# Side-chain replacements in a nanobody designed against cyclic AMP receptor protein

The target is the bacterial cyclic AMP receptor protein, represented by this sequence: MAVEGRIARALLDLTKEPDAITHPDGMQLHITRQEIGRIVGCSREMVGRVLKEMEDKELISAHGKTIVVFGTR

The starting nanobody, numbered sequentially along its chain, is: EVQLVESGGGLVQAGGSLRLSCAASGFTVSSYIMYWYRQAPGKQRVVVASILRSGSTFYSNSVKGRFTISRDNAKNTVYLQMNSLKPEDTAVYYCARHNPGSDSGIDHWGQGTQVTVSS

In silico complex, binder last:
Amino acid sequence: MAVEGRIARALLDLTKEPDAITHPDGMQLHITRQEIGRIVGCSREMVGRVLKEMEDKELISAHGKTIVVFGTR
Amino acid sequence: EVQLVESGGGLVQAGGSLRLSCAASGFTVSSYIMYWYRQAPGKQRVVVASILRSGSTFYSNSVKGRFTISRDNAKNTVYLQMNSLKPEDTAVYYCARHNPGSDSGIDHWGQGTQVTVSS
Repeated sequence: MAVEGRIARALLDLTKEPDAITHPDGMQLHITRQEIGRIVGCSREMVGRVLKEMEDKELISAHGKTIVVFGTR
Repeated sequence: EVQLVESGGGLVQAGGSLRLSCAASGFTVSSYIMYWYRQAPGKQRVVVASILRSGSTFYSNSVKGRFTISRDNAKNTVYLQMNSLKPEDTAVYYCARHNPGSDSGIDHWGQGTQVTVSS
């Protein structure tokens, strides 16, 4: 599985964690790019590039430690 | 005080299996994201597997399909089942606890357990 797919799956799984917050547009996560990289096994820089691509595709919104994953409950 | 104690390492032939254990004390393992890292001779410490609080698991490409991270919450223990071992899996394996929201990332490490895979 490509690293992009691993990051996407990690975000979806993180929306199921107890500390994920309901958001009008989906689910809000409190997590850093470094933490995502540790989970999926890639660099912080690679996570940053993938998150930007997902944001450009309107799949997420990412500001600092806050990521909203759109279309989730 | 938080402690992580790894065990189960040893010498094994290529193609063999080992199961590593990480006994945790001072906290509940299911309340944290937990990792297995490894450090091969002359190389930096890298993550090989992670388990989320929900139980979801992730693996590095080098071990996917061969290694399985799991936990037993009643025993407060995290495991790494290592199958189809290769000489390149030779390393010291460390259990690690996630420090949420911190750039430092890991707040506790175990002492490590040596895994040596001979051909």

Every structure and every effect on binding described here comes from computation rather than experiment.

## CDR2 near target Arg9 and Asp13

The first step replaces binder Ser56 with Asn, and the predicted effect on binding is unfavorable. Ser56 rests against target Asp13 in the starting design, whereas the variant cannot be placed on the target with confidence, so no new contacts explain the loss. The starting design remains the parent, the best design so far and the basis of the next step.

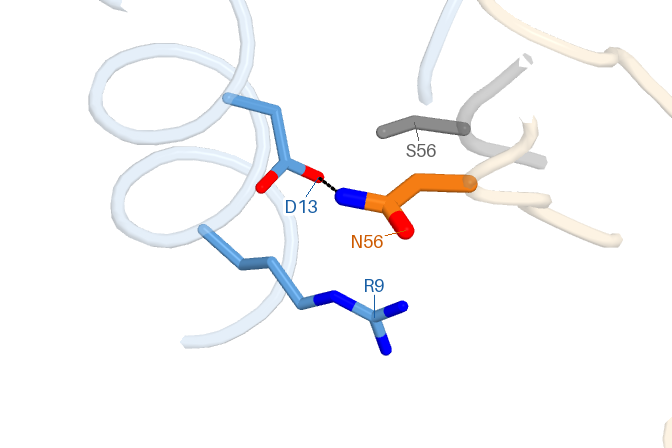
Ser56 to Asn near target Arg9 and Asp13, with the old side chain gray, the new one orange and target residues blue. Dashes in these pictures mark polar contacts in a single prediction; the discussion ignores those that don't recur across predictions.

When Thr57 to Ile is introduced into the binder, the modelled complex is about as tight as before. Both residues hydrogen-bond to target Arg9 through their backbone, which probably explains why the side chain matters little. The parent keeps Thr57.

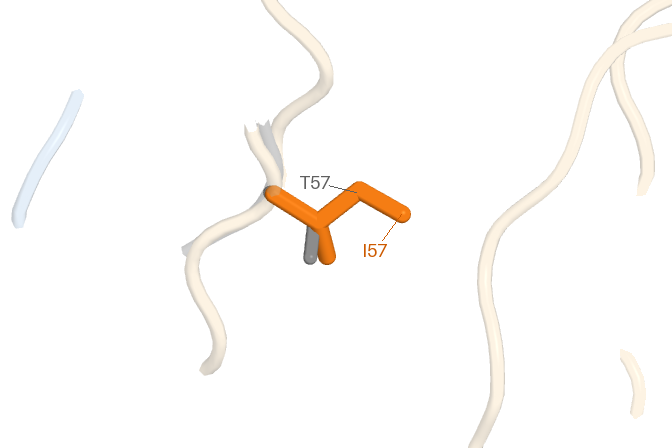
Thr57 to Ile, with no target residue close enough to be drawn.

Bearing Ile33 to Thr, Leu52 to Ile and Phe58 to Leu, the binder is predicted to bind less strongly. In the parent, Ile33 grazes target Ile39, Leu52 lies against target Leu14 and Ile39, and Phe58 covers target Arg9, Ala10, Ile39 and Val40. The variant has no reliable placement and is dropped. Smaller or differently branched side chains may fit this largely hydrophobic patch poorly, although no single replacement can be blamed.

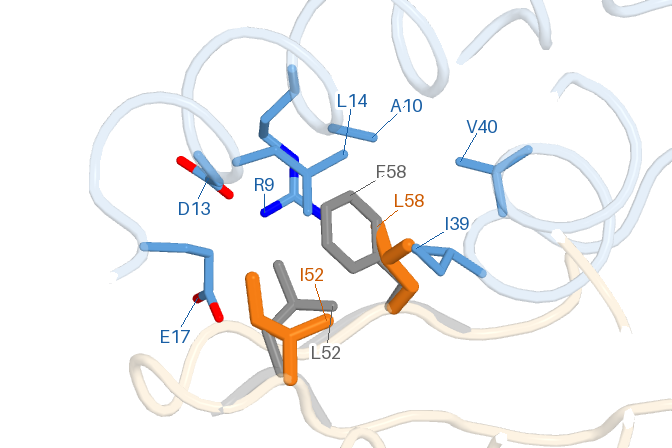
Phe58 to Leu and Leu52 to Ile, laid onto the parent's pose, with target Arg9, Ala10, Leu14, Ile39 and Val40 among the residues drawn.

## CDR3 beside target Arg38

If binder Gly105 is changed to Ser, binding is expected to stay about as strong. Either residue only brushes target Arg38, so the added hydroxymethyl group appears to find little to do in this setting. The parent is unchanged.

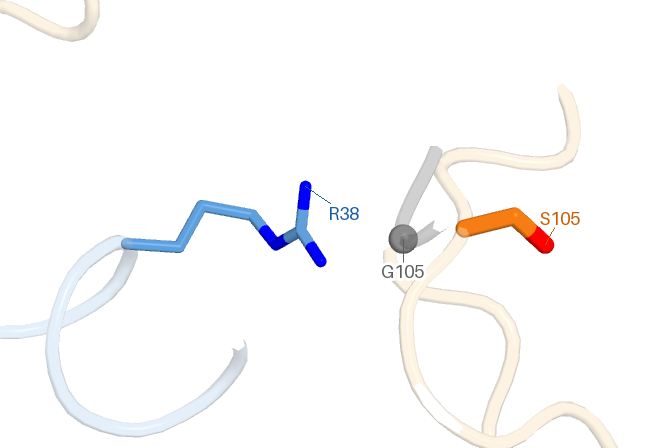
Gly105 to Ser beside target Arg38.

For Pro100 to Ile, Ser104 to Asp and Ile106 to Val together, the computed effect on binding is negligible. Binder position 100 has no lasting contact before or after, and position 106 stays at the fringe of target Arg38. Asp104 turns a glancing contact with that arginine into a backbone hydrogen bond, and binder Tyr37 also gains a hydrogen bond to it. Such bonds may do little more than replace those made with water, and the replacements are not kept.

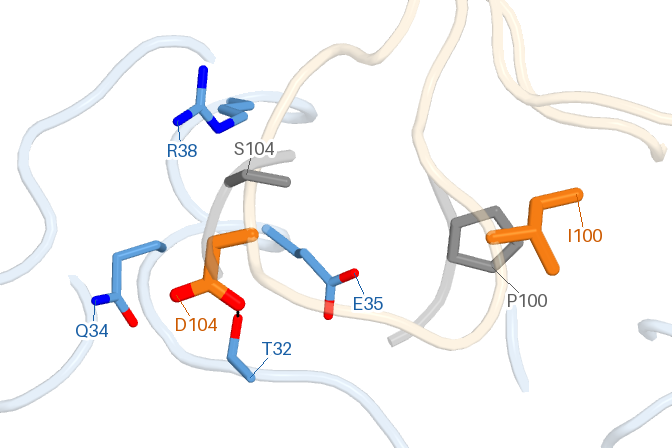
Ser104 to Asp and Pro100 to Ile, with the parent laid onto the new pose, near target Thr32, Gln34, Glu35 and Arg38.

## The surface between target Glu17 and Ile39

When Ser50 to Arg, Arg53 to Tyr and Asp103 to Ala are introduced, the predicted complex is weaker. The parent's Ser50 sits against target Ile39 and hydrogen-bonds to its backbone, while Arg53 forms salt bridges with target Glu17 and Asp19. Binder Asp103 only skims target Thr32 and Arg38. No dependable pose emerges, possibly because arginine crowds the serine's site or because tyrosine cannot supply the positive charge at position 53.

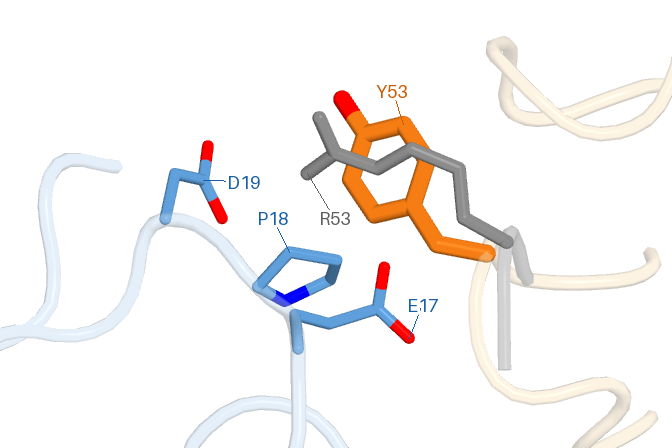
Arg53 to Tyr, laid onto the parent's pose, beside target Glu17, Pro18 and Asp19.

Carrying Ile33 to Met, Arg53 to Ala and Ser104 to Tyr, the binder has lower predicted affinity. Its position on the target becomes uncertain. Binder Ile33 and Ser104 make only marginal contacts in the parent, so removal of the Arg53 salt bridges is a plausible cause, but added bulk at the other two sites could also contribute.

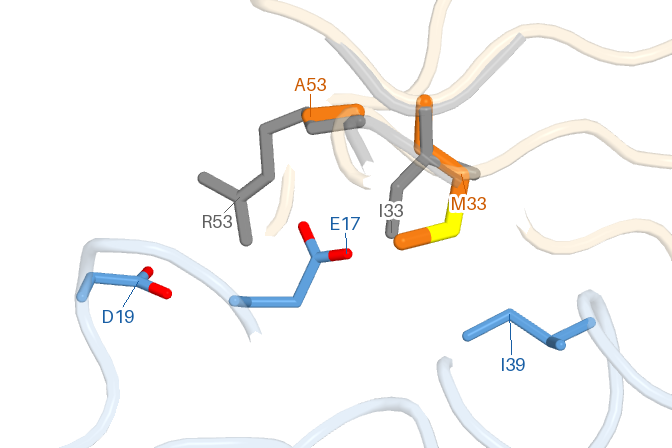
Ile33 to Met and Arg53 to Ala, laid onto the parent's pose, with target Glu17, Asp19 and Ile39.

If the parent receives Tyr35 to Asn, Ser56 to Ile and Asp103 to Thr, it is expected to bind less strongly. Binder Tyr35 lies against target Arg38 and Ile39, offering a broad surface that asparagine cannot match, and isoleucine would put a branched hydrocarbon beside charged target Asp13. Both explanations are inferences, since the variant has no trustworthy pose. The starting design is still the parent.

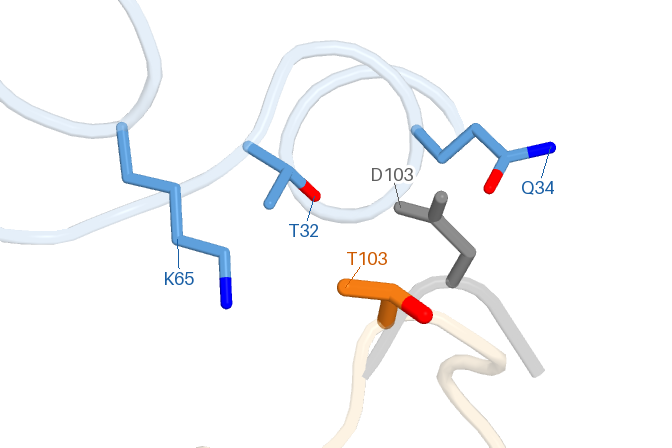
Asp103 to Thr, laid onto the parent's pose, near target Thr32, Gln34 and Lys65.

## Binder position 58 over target Ala10 and Val40

The next step combines Phe58 to Leu, Asp103 to Gln and Gly105 to Tyr, and its predicted effect on binding is adverse. The model settles on no clear arrangement of the two proteins. Leucine is hydrophobic but lacks the flat ring with which Phe58 spans the helical surfaces around target Ala10 and Val40. That may matter, although the CDR3 replacements near target Arg38 cannot be excluded.

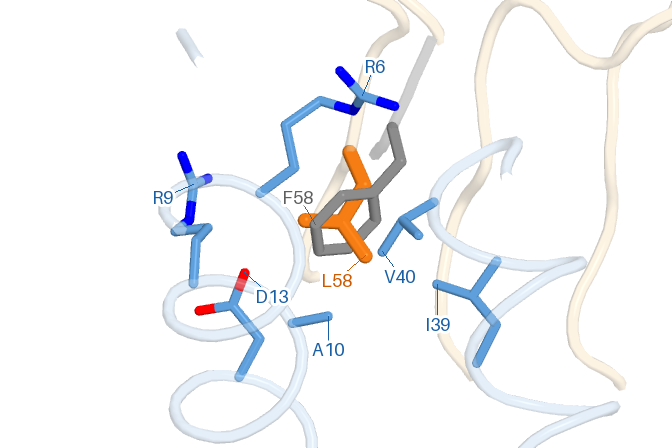
Phe58 to Leu among target Arg6, Arg9, Ala10, Asp13, Ile39 and Val40.

When Phe58 to Met, Tyr59 to Phe and Asp103 to Tyr are made together, the modelled complex is weaker. Its geometry is again unresolved. Binder Tyr59 and Asp103 touch the target only lightly in the parent, the former at target Arg6 and Val40. Suspicion therefore falls on exchanging the rigid, well-packed ring at position 58 for a flexible chain.

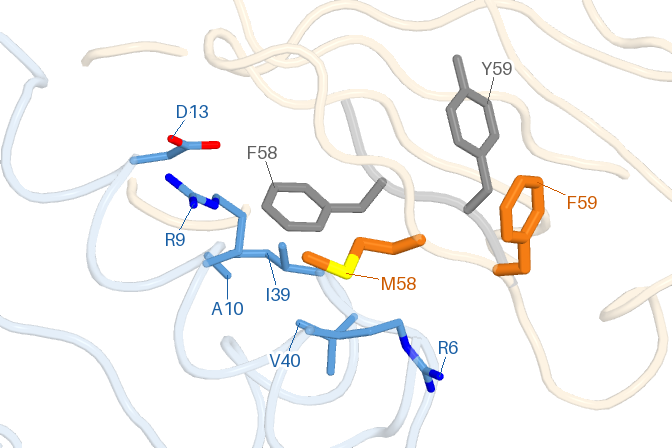
Phe58 to Met and Tyr59 to Phe, with target Arg6, Arg9, Ala10, Asp13, Ile39 and Val40.

With Ser56 to His, Phe58 to Gln and Asp103 to Thr, the binder is computed to hold the target less firmly. Glutamine would bring a polar amide to the nonpolar side chains of target Ala10, Ile39 and Val40, and histidine needs more room than serine beside target Asp13. There is no reliable pose in which to check either idea.

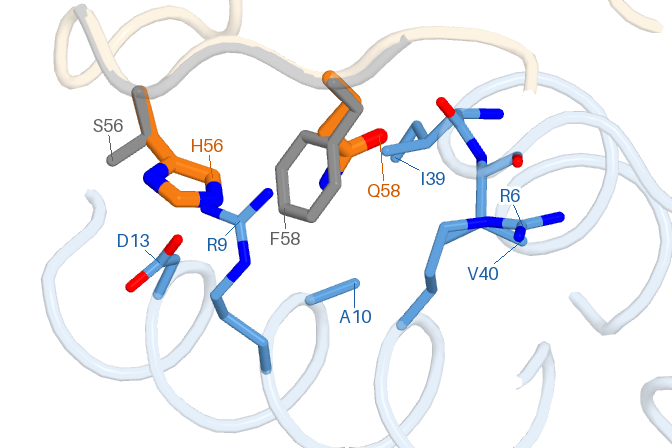
Phe58 to Gln and Ser56 to His, laid onto the parent's pose, with target Arg6, Arg9, Ala10, Asp13, Ile39 and Val40.

If Arg53 to Lys, Phe58 to Leu and Pro100 to Tyr are applied, the binder is predicted to lose affinity. It also loses its defined placement. Lysine retains the charge facing target Glu17 and Asp19, so that charge does not suffice in this combination. The missing ring, the shorter reach of lysine or an altered CDR3 shape could each be responsible. None of these position 58 variants displaces the parent.

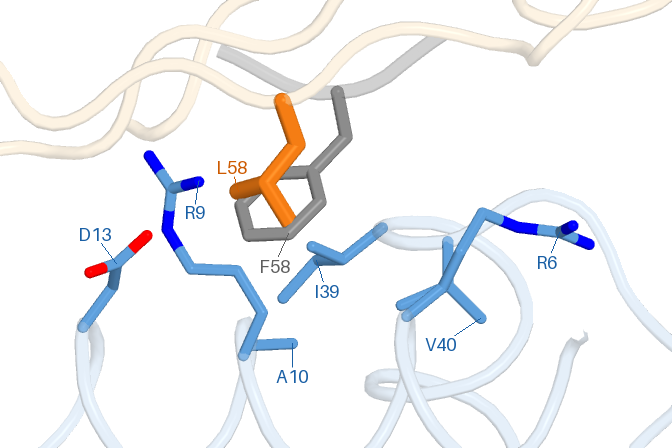
Phe58 to Leu, shown against target Arg6, Arg9, Ala10, Asp13, Ile39 and Val40.

## The CDR2 turn along target Asp13 to Glu17

For binder Ser54 to Val alone, the predicted effect on binding is strongly favorable. Serine hydrogen-bonds to target Glu17 through both backbone and side chain. Valine keeps the backbone bond, gives up the other, and settles against target Lys16 and Glu17. Charged residues have nonpolar methylene groups, and covering these may be worth more than a hydroxyl bond for which water competes. The Val54 design becomes the parent.

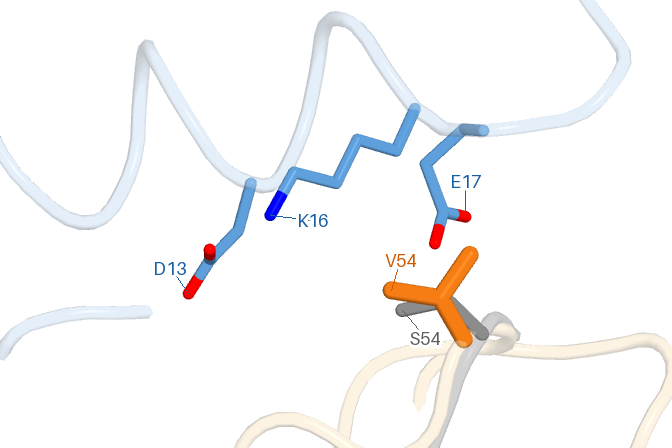
Ser54 to Val beside target Asp13, Lys16 and Glu17.

When Ser56 to Asn is introduced into this parent, the computed complex is weaker. Ser56 now hydrogen-bonds to target Asp13 as well as lying against it, and Asn56 does the same, so the contacts do not explain the difference. The parent stays as it is.

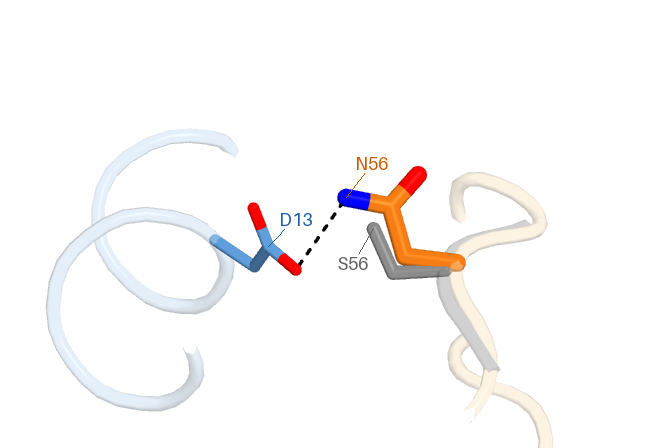
Ser56 to Asn beside target Asp13.

Bearing Val29 to Phe, Ser56 to Asn and Gly105 to Ser, the binder is predicted to bind more strongly. Position 29 makes no steady target contact in either form. Asn56 rests on target Asp13 without the serine's hydrogen bond, and Ser105 packs against target Arg38, which glycine scarcely reaches. Elsewhere, binder Leu52 gains contact with target Glu17, and binder Phe58 with target Asp13. Neither Asn56 nor Ser105 helps alone in earlier steps, which suggests a dependence on context, perhaps a small shift in how the loops sit. All three replacements pass into the new parent.

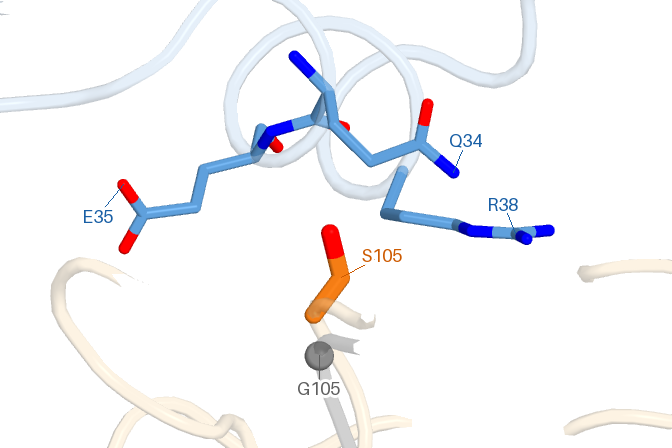
Gly105 to Ser near target Gln34, Glu35 and Arg38.

If binder Asn56 is returned to Ser, the design is expected to bind less strongly. Serine recovers the hydrogen bond to target Asp13, but binder Leu52 trades target Glu17 for Leu14, binder Phe58 leaves target Asp13, and binder Gly101 loses a backbone hydrogen bond to target Glu35. Asparagine thus seems to support a wider arrangement of contacts once Phe29 and Ser105 are present, and it is retained.

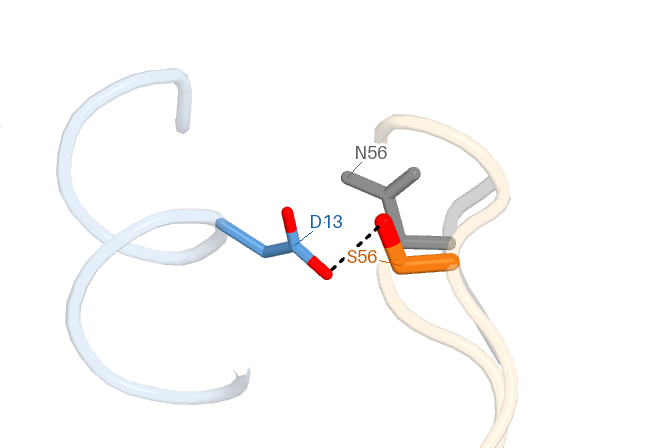
Asn56 to Ser beside target Asp13.

## The interface as a whole

The best design carries Val29 to Phe, Ser54 to Val, Ser56 to Asn and Gly105 to Ser. Its predicted binding is far better than that of the starting design, although the interface is modelled with only moderate confidence.

Its sequence is: EVQLVESGGGLVQAGGSLRLSCAASGFTFSSYIMYWYRQAPGKQRVVVASILRVGNTFYSNSVKGRFTISRDNAKNTVYLQMNSLKPEDTAVYYCARHNPGSDSSIDHWGQGTQVTVSS

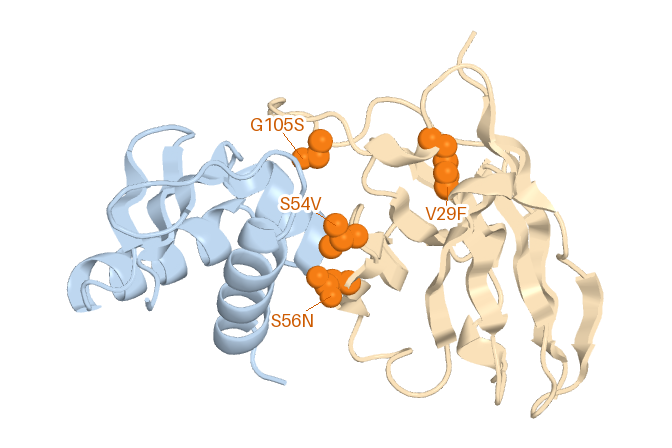
The final complex, with the target pale blue, the binder pale orange and the side chains that differ from the start as orange spheres.

The predictions favor a binder that covers the hydrophobic patch around target Ile39 and meets the surrounding charges, chiefly through CDR2. Aromatic Phe58 and Tyr35, aliphatic Leu52 and small, hydrogen-bonding Ser50 provide the cover. Binder Arg53 pairs with target Glu17 and Asp19, while in CDR3, His98 and the Gly101 backbone engage target Glu35 and Ser105 meets target Arg38. The clearest predicted gain comes from a compact hydrophobic side chain, valine, at position 54. Position 56 favors asparagine over serine only in the design with Phe29 and Ser105, and position 57, which acts through its backbone, accepts threonine or isoleucine.

The predictions disfavor every combination that replaces binder Phe58, Arg53, Tyr35, Ser50, Leu52 or the more peripheral Ile33, Tyr59 and Asp103, although none of these is tested alone. They also caution against pursuing hydrogen bonds for their own sake, since both improvements give up a side-chain hydrogen bond while gaining packing against the target's charged residues.